Scientist: The starting design is a nanobody against the catalytic subunit of a bacterial molybdopterin synthase, with residues numbered sequentially along each chain.

Target: MKVRLVRGPIDVAEMRARALSPNDGAVSVFEGAVRAEGDPDPIVALEYSAYEEMAIREMEKIREEALGRFAASDVLLVHRLGRLEVGEVSVAVVVAAPHRDAAFAACRFAIDELKAKAPIWKKEIRRGGGGAWVEPVEGA

Starting design: EVQLVESGGGLVQAGESLRLSCAASGSTSSIFAGGWYRQPPGKQREGVAAIADGSTPVYAESVKGRFAISKANAKNTVYLQMNSLRPEDTAVYYCKVFIGGRFYWGQGTQVTVSS

How does it sit?

Colleague: It centers on the target's Y51 and W121. The binder's A33, G34, G35 and K96 make backbone hydrogen bonds with Y51, while its F32, F98 and F103 gather around W121. From the framework, Y37 lies against the target's Y51 and M54, and E61 forms a salt bridge with the target's K61. All structures and outcomes here are computed predictions, with no binding measurements behind them.

Scientist: Rate the binder mutant with G34R, Y59F and F103Y as positive, negative or null for affinity.

Colleague: Strongly negative, by prediction. No reliable pose emerges. G34 and F103 both meet the target's Y51 in the starting design, whereas Y59 only grazes the target. Arginine may crowd Y51, but the three changes can't be separated here.

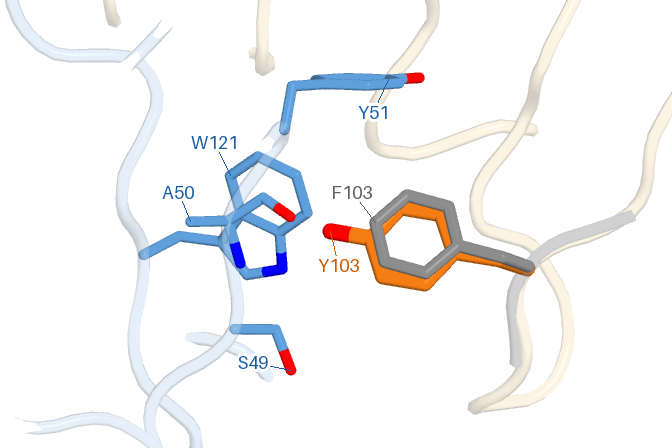
F103Y overlaid on the earlier pose near the target's Y51 and W121, with the old side chain gray, the new one orange and target residues blue. Each close-up shows one of several predicted models, with close polar atoms joined by dashes; the text goes by what most predictions agree on, which may be fewer bonds.

Scientist: Does A52I sacrifice binding strength?

Colleague: No, predicted strength improves greatly. In CDR2, alanine hardly reaches the target's W121, while isoleucine rests against P119, W121 and P136. The larger hydrocarbon probably fills space among those rings. This mutant becomes the current lead.

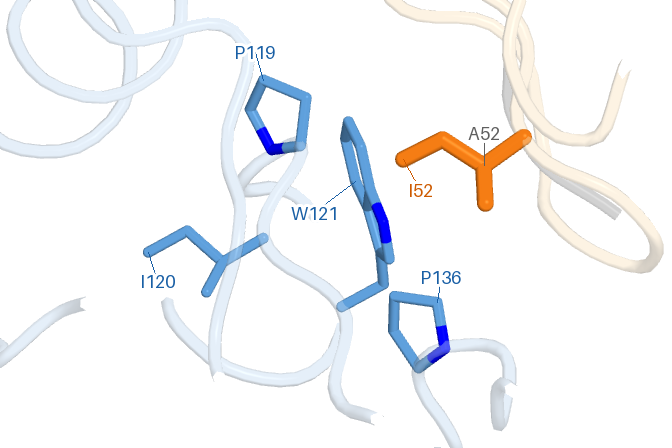
A52I with the target's P119, W121 and P136.

Scientist: Would F98I tighten or loosen the grip on the target?

Colleague: Loosen it sharply, the prediction says, leaving no trustworthy pose. F98, in CDR3, lies against the target's S49, W121 and W133. Isoleucine is hydrophobic too, so the tryptophans seem to favor the reach and flat face of a ring. F98 stays.

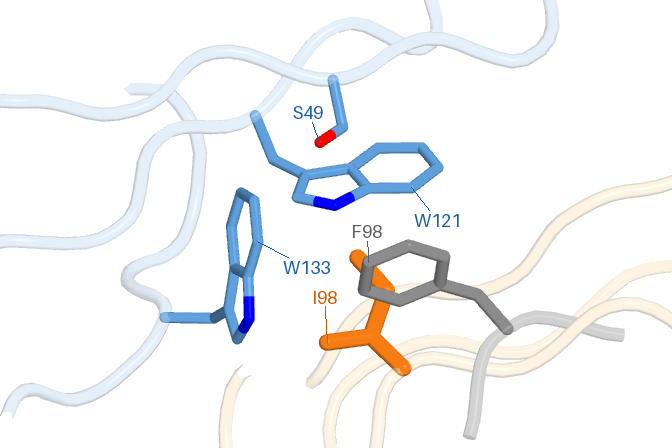
F98I with the target's S49, W121 and W133.

Scientist: If the binder carried D53S, G54E and T56K, would its binding get stronger?

Colleague: Yes, it is expected to. The binder's D53 and G54 only brush the target's E135. Now S53 sits against it and hydrogen bonds to it, and E54 adds a backbone hydrogen bond. Position 56 has no steady contact before or after. Removing aspartate may ease repulsion from E135, though no change can take sole credit. All three enter the current lead.

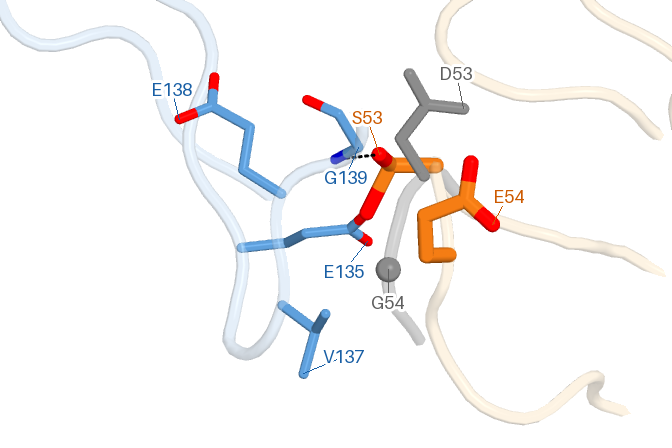
D53S and G54E near the target's E135 and V137.

Scientist: How do G35R, I52M and S53D together rate for affinity?

Colleague: Very negative, most likely, with no dependable pose. Arginine adds bulk by the target's Y51, methionine replaces the branched side chain against P119 and W121, and aspartate returns a negative charge beside E135. Any of these could be responsible, and none is kept.

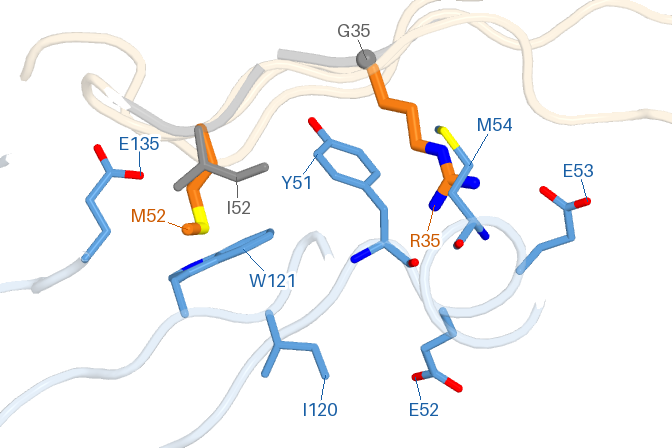
I52M and G35R overlaid on the earlier pose near the target's Y51, M54 and W121.

Scientist: Is any strength given up with S53G?

Colleague: Yes, predicted strength drops. Serine's contact and hydrogen bond with the target's E135 disappear, and the binder's F32 trades the target's W133 for P136. That suggests serine contributes something beyond being uncharged, so it stays.

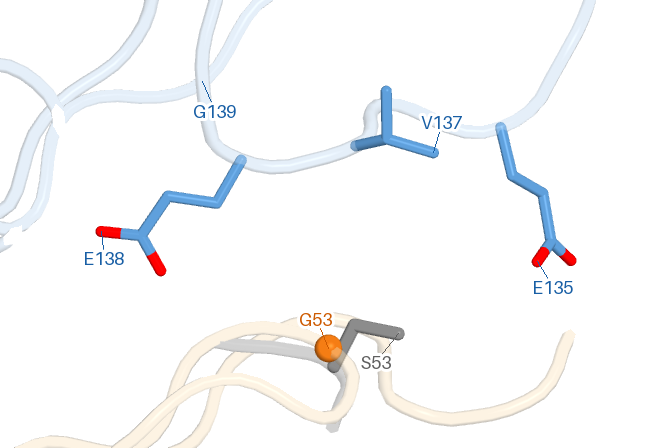
S53G near the target's E135 and V137.

Scientist: Would F103Y alone make the grip tighter or looser?

Colleague: Much looser, as modelled. Phenylalanine in this CDR3 position rests on the target's Y51 and W121. Tyrosine keeps W121 and hydrogen bonds to the backbone of the target's A50, but loses Y51. Accommodating the hydroxyl may pull the ring out of place, and this could also account for the first mutant's loss. The current lead keeps F103.

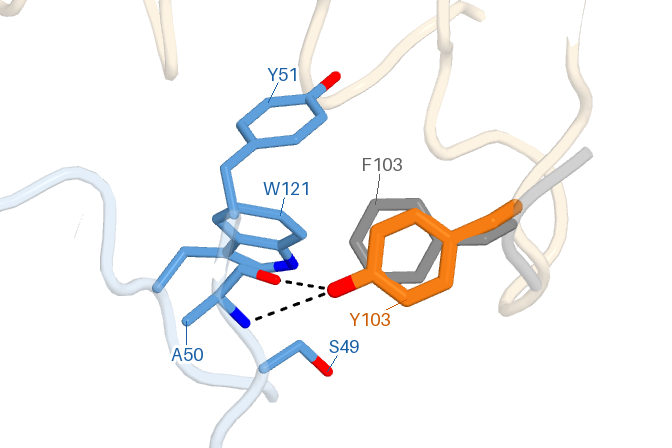
F103Y with the target's A50, Y51 and W121.

Scientist: With A33R, G35I and S53Q, would binding get stronger?

Colleague: No, it is predicted to weaken badly, and no convincing pose remains. In the current lead, A33 nestles against the target's Y51 and W121, G35 bonds to Y51 through the backbone, and S53 bonds to E135. All three grow, so crowding is plausible, though its source is unclear. The changes are dropped.

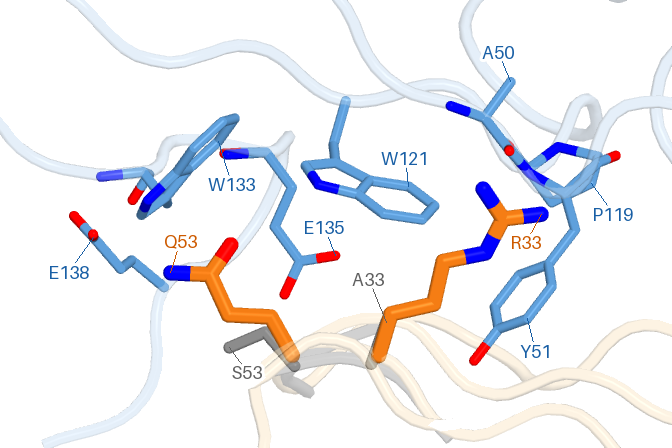
A33R and S53Q overlaid on the earlier pose near the target's Y51, W121 and E135.

Scientist: Rate F32V, S53N and V58T together.

Colleague: Heavily negative for predicted affinity. F32 spans the target's W121, W133 and V134, but valine reaches only W121, and N53 loses hold of E135. T58 keeps the target's E58 and exchanges P119 for a hydrogen bond to K117's backbone. The binder's K56 also gains one to K115's backbone. Those bonds apparently don't repay the losses, and the current lead stands.

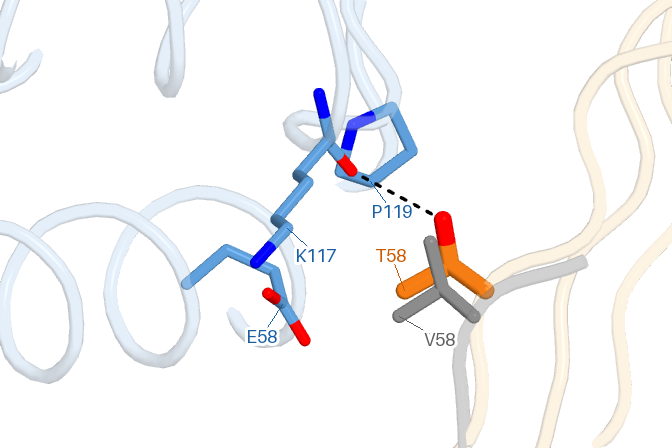
V58T with the target's E58, K117 and P119.

Scientist: Do F32Y, E54Y and V97W cost binding strength?

Colleague: Yes, a loss is expected. Y32 keeps the target's W121 and W133, and now meets V134 through a hydrogen bond to its backbone. Y54 retains the backbone bond to E135, and W97, like valine, scarcely reaches Y51. Such similar contacts don't explain the decline. None of the changes carries forward.

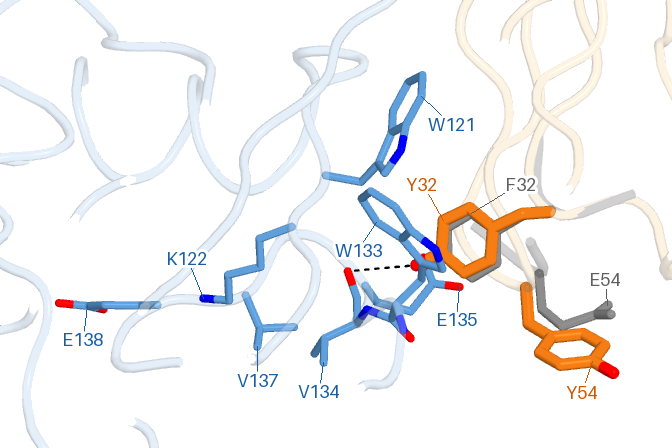
F32Y and E54Y near the target's W121, W133, V134 and E135.

Scientist: Would T28I tighten or loosen the grip?

Colleague: Neither, by prediction. This CDR1 position makes no lasting target contact with either residue, so the extra hydrophobic surface presumably has nothing to cover. T28 stays.

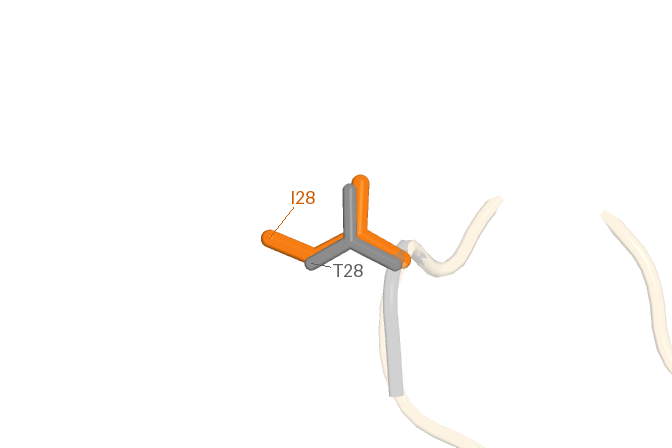
T28I, with no target residue close enough to draw.

Scientist: If the binder carried R102E, would it bind more strongly?

Colleague: No, predicted binding stays about the same. Although it neighbors the binder's F103, neither arginine nor glutamate engages the target, which may be why reversing the charge matters so little. R102 remains.

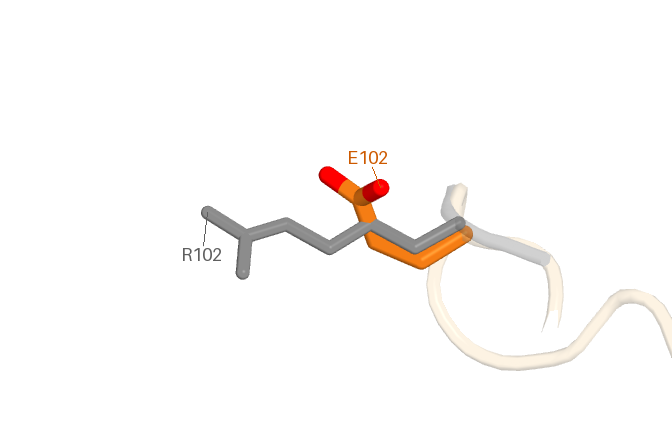
R102E, with no target residue near enough to show.

Scientist: Are G34Y, G35D and F103G together positive, negative or null?

Colleague: Most likely very negative, and no pose is credible. Both glycines gain side chains where the backbone approaches the target's Y51, while position 103 loses the ring that covers Y51 and W121. The mutant may crowd one spot and hollow out another, and it is set aside.

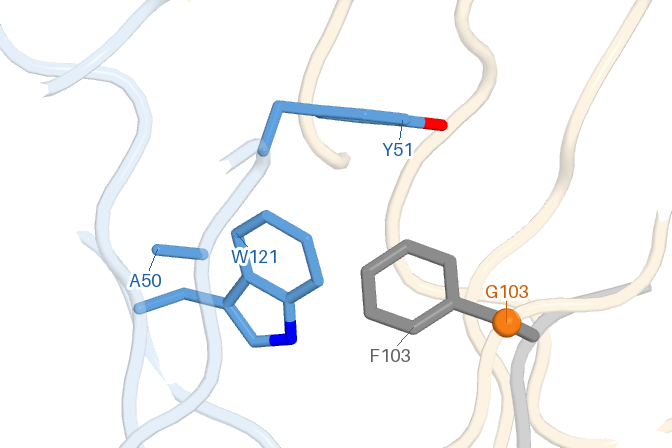
F103G overlaid on the earlier pose near the target's A50, Y51 and W121.

Scientist: Does P57I sacrifice strength?

Colleague: No, computed strength improves. Neither residue has a steady target contact, but the neighbors gain hydrogen bonds to the target's backbone: S53 to P136, and K56 to K115 and A118. Proline restricts backbone shape, so replacing it may let CDR2 settle closer. This is now the current lead.

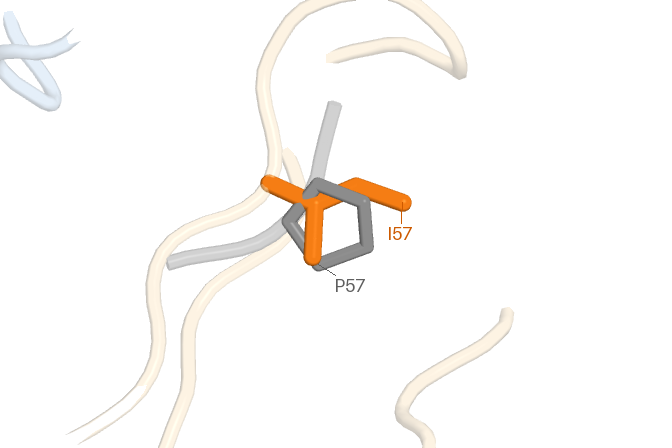
P57I, with no target residue within drawing range.

Scientist: Would G35Q tighten the hold or loosen it?

Colleague: Loosen it, in the prediction. Glutamine keeps the backbone bond to the target's Y51 and presses against Y51 and M54, but the binder's Y37 loses both. Elsewhere, V58 picks up M54, and S53 switches its bond from P136 to E135. The new side chain seems to displace Y37, consistent with the losses in every mutant that enlarges position 35. Glycine stays.

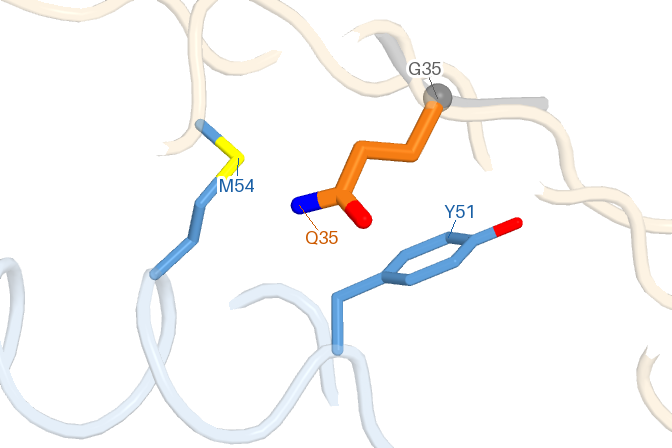
G35Q with the target's Y51 and M54.

Scientist: If the binder carried K56E, would binding get stronger?

Colleague: No, it is expected to weaken greatly. In the current lead, K56 hydrogen bonds to the backbone of the target's K115, A118 and I120, and lies along A118 and P136. Glutamate keeps only the P136 contact. The binder's S53 and S55 also lose their bonds to P136, though V58 gains M54. Lysine's positive amine probably suits the backbone carbonyls around the end of a target helix, which a carboxylate would repel. K56 stays.

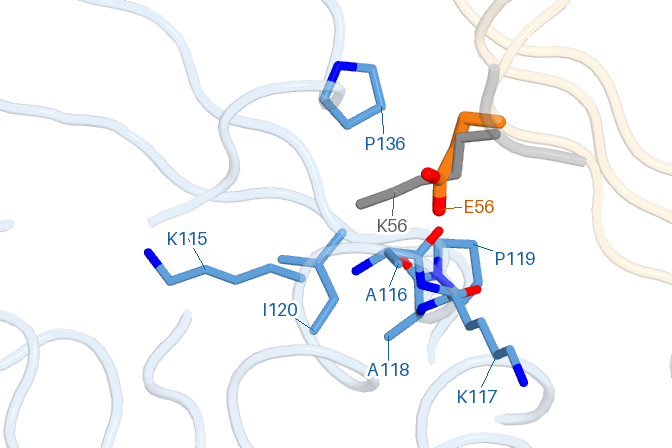
K56E near the target's K115, A118, I120 and P136.

Scientist: Rate F32I, K96W and F98H for affinity.

Colleague: Strongly negative, most likely, with no reliable pose. The mutant replaces both phenylalanines against the target's W121 and W133, one with a branched chain and one with a smaller, polar ring. It also puts a bulky tryptophan where K96 meets Y51. Their separate effects are unknown, and none is adopted.

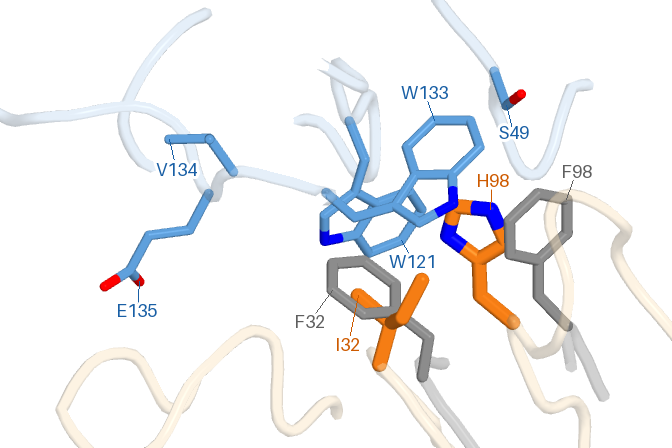
F98H and F32I near the target's S49, W121, W133 and V134.

Scientist: Which design comes out best overall?

Colleague: The current lead, carrying A52I, D53S, G54E, T56K and P57I, all in CDR2. It has a confidently modelled interface and is predicted to bind far better than the start.

Final design: EVQLVESGGGLVQAGESLRLSCAASGSTSSIFAGGWYRQPPGKQREGVAAIISESKIVYAESVKGRFAISKANAKNTVYLQMNSLRPEDTAVYYCKVFIGGRFYWGQGTQVTVSS

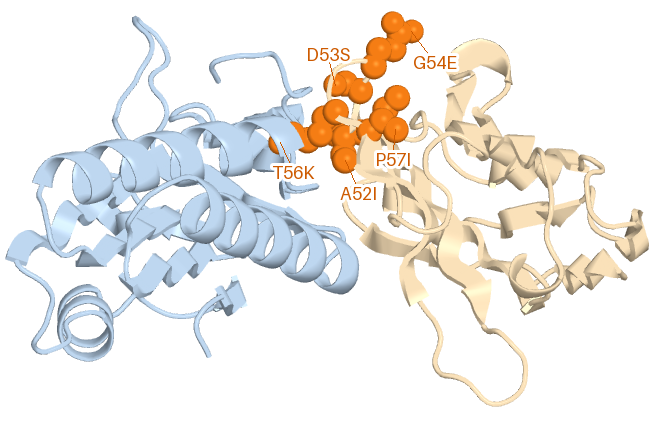
The final complex, with the target pale blue, the binder pale orange and side chains that differ from the start as orange spheres.

Scientist: So what does this target want from a binder?

Colleague: The predictions favor a close fit around the target's Y51, W121 and W133. On the binder, that means phenylalanine at 98 and 103, and glycine at 35, leaving room for Y37. F32, A33, G34 and K96 also look worth keeping, though they are only altered alongside other changes.

In CDR2, the predictions favor hydrophobic isoleucine at 52 against the target's P119, W121 and P136, a small hydrogen-bonding serine at 53, and lysine at 56 reaching the target's backbone, apparently helped by isoleucine in place of proline at 57. The changes at binder positions 28 and 102 matter little. The predictions argue against bulk at 35, a negative charge at 56, losing the ring at 98, and adding a hydroxyl at 103, even when it brings a new hydrogen bond.